Designing a minibinder for acyl-homoserine-lactone synthase

This site on acyl-homoserine-lactone synthase from Pseudomonadota mixes greasy side chains with charged ones and with the polar backbone of loops. A binder has to cover the nonpolar surface without stranding polar groups away from water.

Target sequence: MALQINIAARREFQSRDLWEMHTLRAKVFQGRLGWEVPVLSGMEIDGYDALDPHYMMMREPGAGAKAGILRGCWRLLPTEGPYMLKDSFSQLLHGQPAPCDEHIWELSRFAIETGGSSHFGFSEITMESISAIIRYGHEHGIERYVTVTTTAIERLLRRAGVVTERLGPPLVIGIETAVALYVDIEPTCEVLFDRRLAS

Starting minibinder, 89 residues: MKLTKAEYNFLMRTIVFLEVLGDLDGLSEEEKDIVFDIFDKVEYSEEPFSVIYRKLLEKVKDYPDALKILKEGYEQYKAGLVSDYEKIN

Every structure and effect on binding here is a computer model's judgment, not a measurement. Replacements are always in the binder, and each mutant is compared with the parent sequence, the best design up to that point.

1. Arg13 hydrogen-bonds to the backbone of target Pro38 and Ile45, and binder Glu86 forms a salt bridge with target Arg109. What follows from arginine 13 to glutamate with glutamate 86 to arginine? Prediction: The mutant scores far below the parent sequence, with no reliable binding arrangement. Either charge reversal could be responsible.

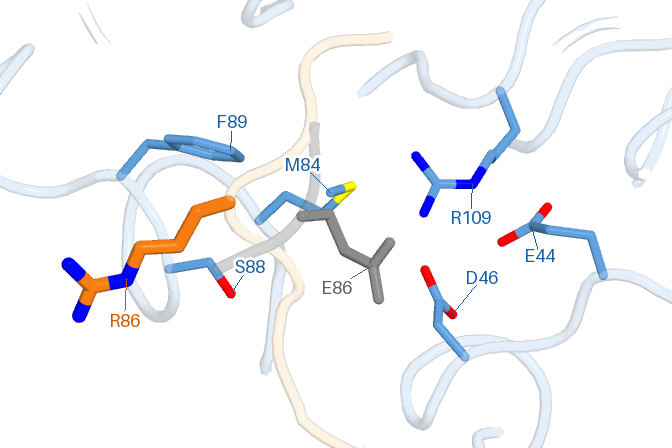
Glutamate 86 to arginine near target Asp46 and Arg109, with the old side chain gray, the new one orange and target residues blue. The close-ups each come from a single predicted structure, whose polar contacts are dashed; the text counts only contacts that most of the models share.

2. Asn89, ending the binder's tail, only grazes target Val148, Thr149 and their neighbors. How does asparagine 89 to isoleucine fare? Prediction: The replacement is predicted to be helpful and is carried forward. Ile89 rests against both target residues, probably because a branched hydrocarbon suits this strand surface. Binder Ile88 moves from there to target Phe29 and Leu33, gaining a backbone hydrogen bond to target Arg109.

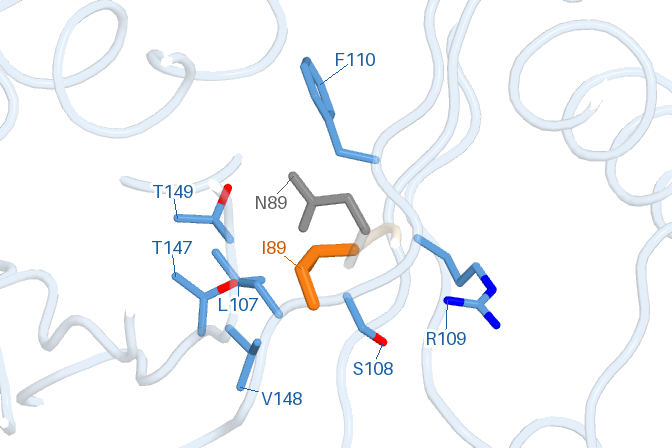
Asparagine 89 to isoleucine, beside target Val148 and Thr149.

3. Arg13 bonds to the target's loop backbone, while binder Asp84 now brushes target Asp87 and Ser88. What about arginine 13 to serine with aspartate 84 to asparagine? Prediction: This is expected to be a much weaker binder. Ser13 still touches target Ile45 and Asp46 but appears too short to make the backbone bonds.

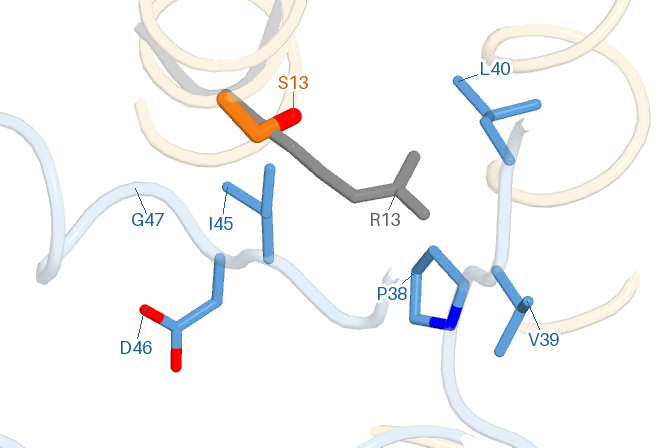
Arginine 13 to serine, with target Pro38, Ile45 and Asp46.

4. Val16 sits against target Ile45, Asp49 and Ala50, and binder Ile69 skims target Leu40. What comes of valine 16 to asparagine with isoleucine 69 to leucine? Prediction: The pair is predicted to be very damaging, and no dependable complex emerges. Burying a polar amide may be costly.

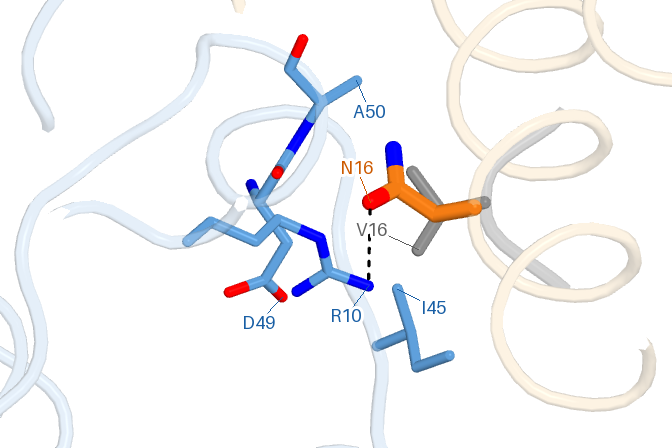
Valine 16 to asparagine, among target Ile45, Asp49 and Ala50.

5. Lys5 and Arg13, on the binder's first helix, both bond to target backbone, the lysine at Asp87. What do lysine 5 to glutamine and arginine 13 to valine do? Prediction: The mutant scores far below the parent sequence and cannot be placed confidently. One plausible reason is that valine's side chain donates no hydrogen bonds.

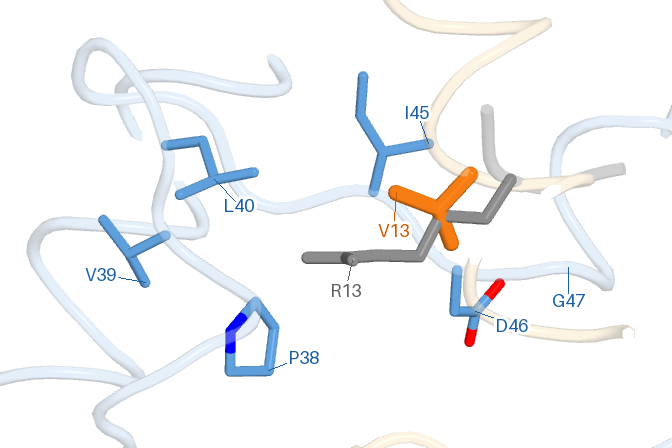
Arginine 13 to valine, near target Pro38 and Ile45.

6. Asp84 makes little contact, whereas binder Glu86 touches target Met84 and Phe89 and pairs with Arg109. How do aspartate 84 to glycine and glutamate 86 to phenylalanine fare? Prediction: They are predicted to be harmful. Gly84 has no lasting contact, and Phe86 merely brushes target Ser88. Losing a polar partner for target Arg109, or adding flexibility, may unsettle the tail.

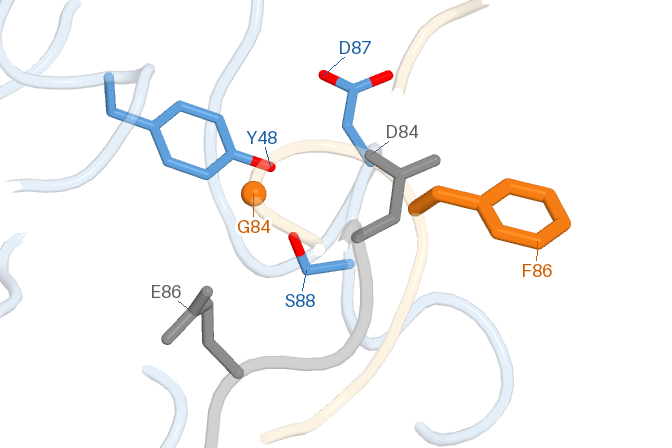
Aspartate 84 to glycine and glutamate 86 to phenylalanine near target Ser88, with the old binder overlaid on the new pose.

7. Binder Val82 grazes target Pro38, whose backbone accepts a bond from binder Arg13. What happens with arginine 13 to serine and valine 82 to methionine? Prediction: The mutant is predicted to bind far more weakly. Its placement is uncertain, but losing arginine is again a plausible cause.

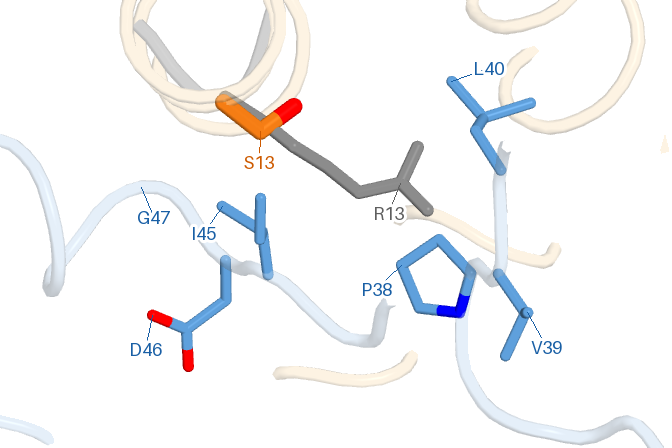
Arginine 13 to serine, beside target Pro38, Leu40 and Ile45.

8. Phe17 lies on target Leu40, Met43 and Ile45, while binder Glu86 pairs with target Arg109 near the like charge of target Glu44. What about phenylalanine 17 to tyrosine with glutamate 86 to serine? Prediction: The mutant is predicted to bind more tightly and becomes the parent sequence. Tyr17 keeps the packing and hydrogen-bonds to those same residues' backbone. Ser86 bonds to target Arg109 and touches Asp46 and Tyr48. Both the added ring hydroxyl and reduced repulsion may contribute.

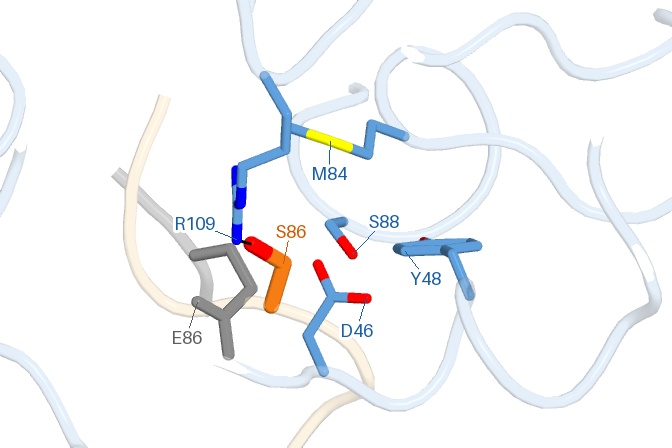
Glutamate 86 to serine near target Asp46, Tyr48 and Arg109, with the old binder overlaid on the new pose.

9. Leu81 skims target Glu36 and Pro38, and binder Asp84 skims target Ser88. What follows from leucine 81 to isoleucine with aspartate 84 to serine? Prediction: These are predicted to be very harmful. Ile81 settles against target Val37 and Pro38, but the binder shifts and its Arg13 loses the bond to target Pro38, perhaps outweighing the new packing.

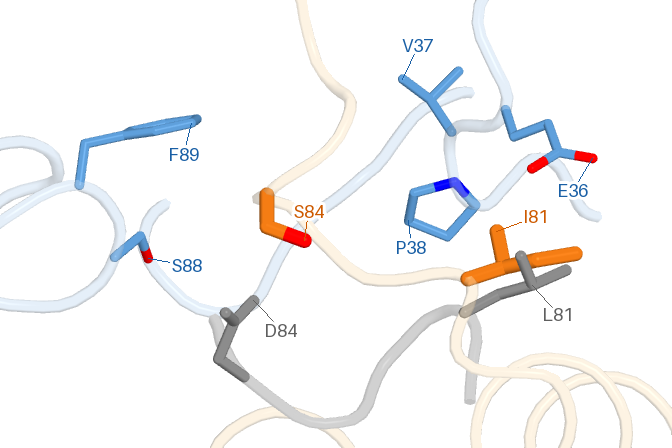
Leucine 81 to isoleucine and aspartate 84 to serine, with target Val37, Pro38 and Phe89.

10. Arg13 bonds to target backbone, and binder Ile88 nestles among target Phe29, Leu33 and Val37. How do arginine 13 to isoleucine and isoleucine 88 to serine fare? Prediction: A much weaker binder is expected. Ile13 touches the loop without hydrogen bonding, while Ser88 trades the greasy cluster for target Trp35. Either loss could matter.

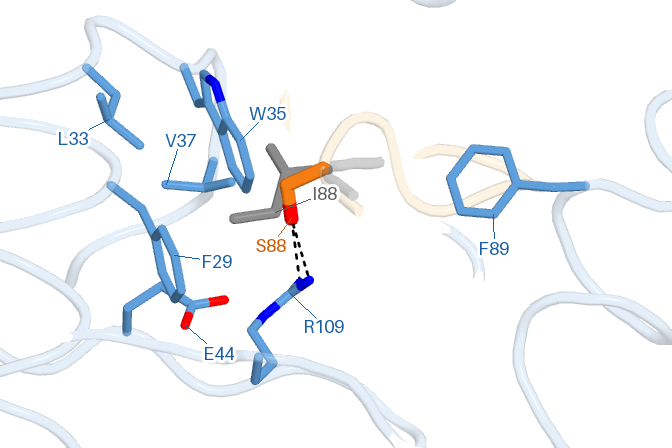
Isoleucine 88 to serine, near target Phe29, Leu33 and Trp35.

11. Lys5 bonds to the backbone of target Asp87, and binder Gly73 grazes target Leu40. What do lysine 5 to threonine and glycine 73 to asparagine do? Prediction: The mutant scores below the parent sequence. Thr5 seems too short to keep the bond, Asn73 adds little, and binder Tyr85 loses its backbone bond with target Gly47.

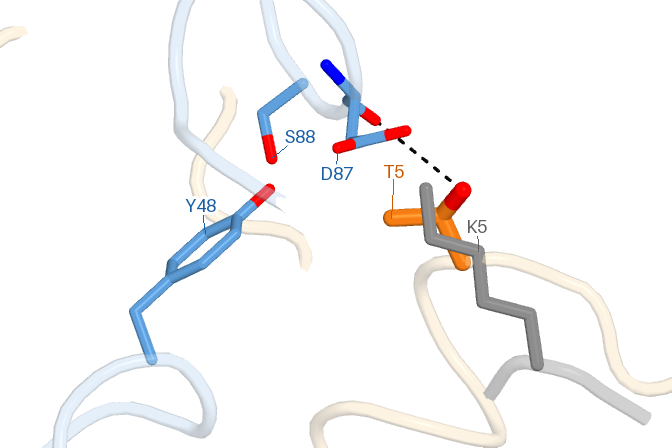
Lysine 5 to threonine, beside target Asp87.

12. Val20 contacts target Trp19 and Met43, two helical turns from the binder's loop-binding Arg13. What comes of arginine 13 to tryptophan with valine 20 to alanine? Prediction: The combination is predicted to be severely damaging, leaving no trustworthy arrangement. Tryptophan probably cannot reproduce arginine's bonds, and alanine may leave a gap.

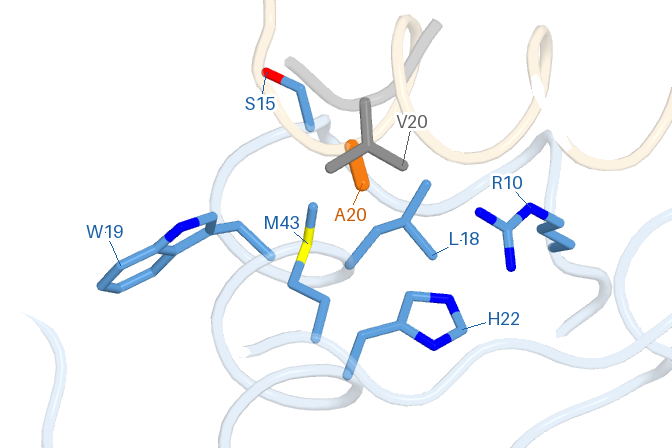
Valine 20 to alanine, near target Trp19 and Met43.

13. Arg13 and Tyr17 both bond to the target's loop backbone. What about arginine 13 to glutamate with tyrosine 17 to phenylalanine? Prediction: The mutant scores far below the parent sequence and finds no convincing position. Both replacements remove hydrogen-bond donors, and glutamate may also repel target Asp46.

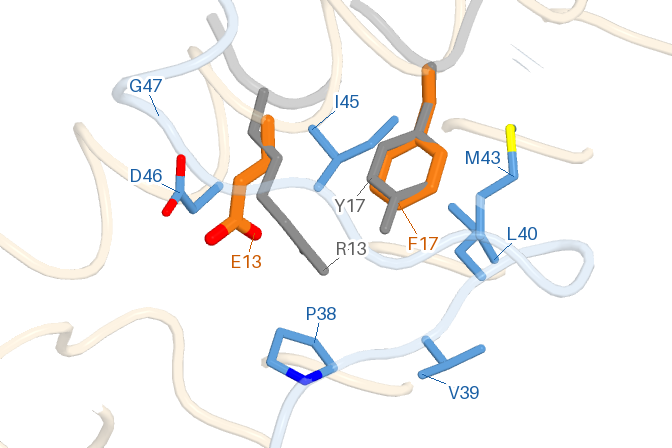
Arginine 13 to glutamate and tyrosine 17 to phenylalanine, with target Leu40, Met43 and Ile45.

14. Asp84 has only glancing contact with target Ser88. What does aspartate 84 to tyrosine do alone? Prediction: It is predicted to be harmful. The ring finds no steady partner, and binder Tyr85 loses its hold on target Gly47, suggesting that position 84 influences the tail's shape.

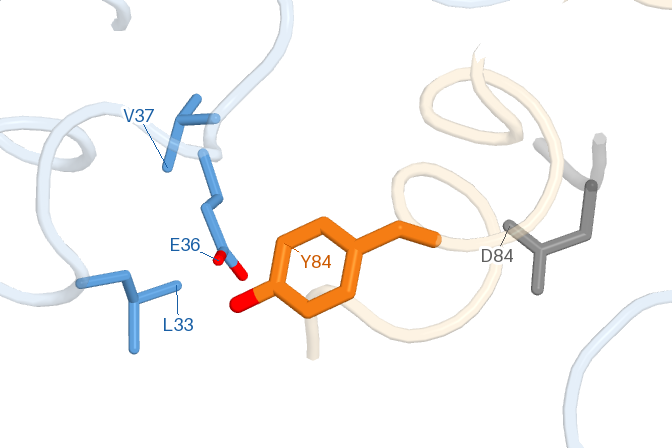
Aspartate 84 to tyrosine with target Leu33, Glu36 and Val37, the old binder overlaid on the new pose.

15. Glu19 brushes target Ser15, and binder Val82 brushes target Pro38. How do glutamate 19 to leucine and valine 82 to tryptophan fare? Prediction: This mutant is predicted to bind more weakly. Trp82 leans on target Pro38, but binder Arg13 loses its bond there, possibly crowded by the ring. Leu19 stays peripheral.

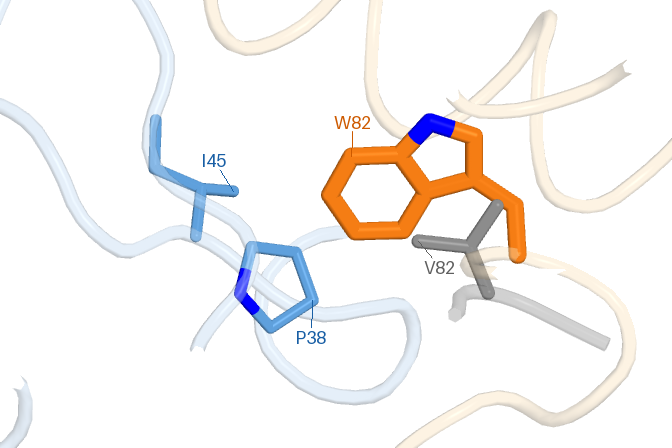
Valine 82 to tryptophan, beside target Pro38 and Ile45.

16. Ile15 and Phe36, on the binder's first and second helices, make no lasting target contact. What follows from isoleucine 15 to lysine with phenylalanine 36 to methionine? Prediction: The pair is predicted to be advantageous and joins the parent sequence. Neither new residue engages the target, so the contacts do not explain the gain.

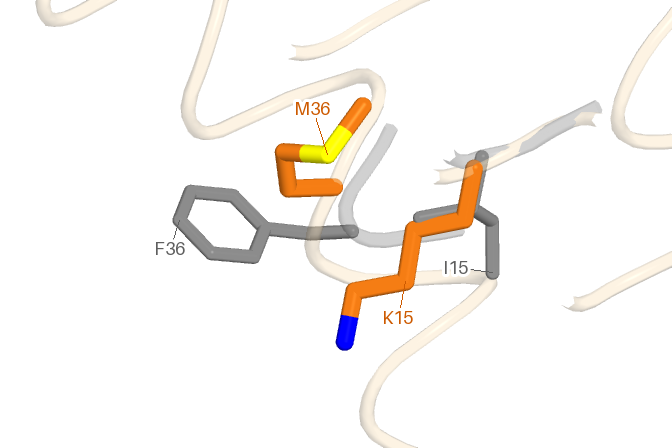
Isoleucine 15 to lysine and phenylalanine 36 to methionine, with no target residue near enough to draw.

17. On the fourth helix, Ile69 rests on target Leu40, which binder Gly73 grazes. What about isoleucine 69 to leucine with glycine 73 to methionine? Prediction: The mutant is expected to be a far weaker binder. Both new side chains contact target Leu40, but binder Tyr17 loses its bond there. Added bulk may disturb the loop's fit.

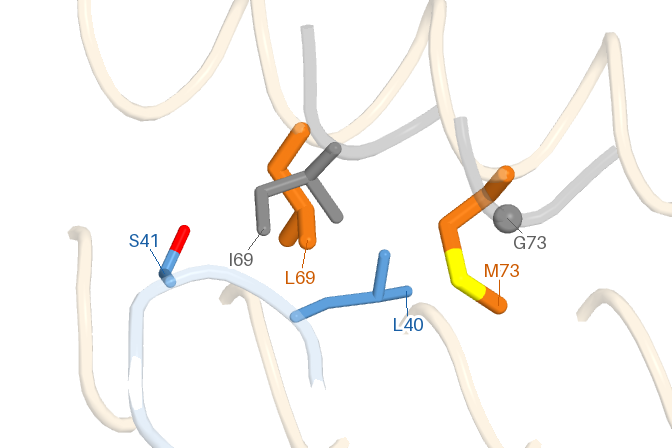
Isoleucine 69 to leucine and glycine 73 to methionine, near target Leu40 and Ser41.

18. Leu24 touches target Trp19, and binder Ile89 now contacts target Phe89, Val148, Glu176 and Ala178. What do leucine 24 to methionine and isoleucine 89 to valine do? Prediction: The mutant scores far below the parent sequence. Met24 adds contact with target Ser15 and Arg16, but Val89 moves to target Phe110 and binder Tyr85 leaves target Gly47. The smaller side chain may seat the tail differently.

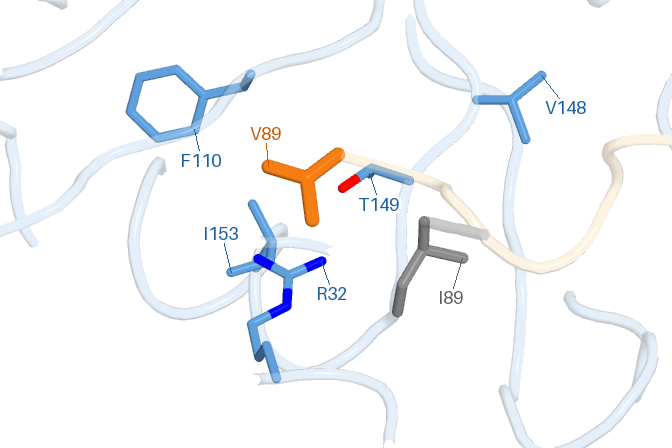
Isoleucine 89 to valine near target Phe110 and Val148, with the old binder overlaid on the new pose.

The best design is mutant 16, which scores far above the start and has a confidently predicted interface. Its replacements are Lys15, Tyr17, Met36, Ser86 and Ile89.

Final sequence: MKLTKAEYNFLMRTKVYLEVLGDLDGLSEEEKDIVMDIFDKVEYSEEPFSVIYRKLLEKVKDYPDALKILKEGYEQYKAGLVSDYSKII

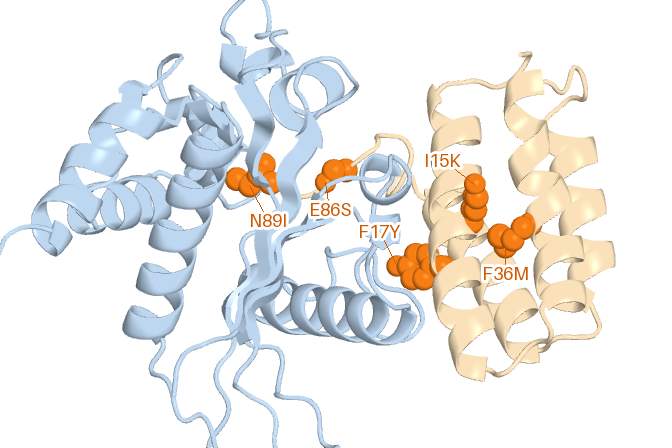
The final complex, with the target pale blue, the binder pale orange and side chains that differ from the start as orange spheres.

The predictions favor hydrogen-bond donors that reach the target's loop backbone from Pro38 to Ile45: arginine at binder position 13 and tyrosine at 17, flanked by nonpolar valines at 16 and 20. Every mutant lacking Arg13 scores far below its parent sequence, although each carries a second replacement. Binder Lys5 supplies another long donor, to the backbone of target Asp87.

In the binder's tail, the predictions favor isoleucines at 88 and 89 for hydrophobic packing, aspartate kept at 84, and a small polar partner for target Arg109 at 86. Only the benefit of Ile89 is isolated, since Tyr17 arrives with Ser86, and Lys15 with Met36. The paired mutants suggest avoiding bulk at binder positions 73 and 82, polar residues at 16 and 88, and extra packing bought at the cost of hydrogen bonds to the target's backbone.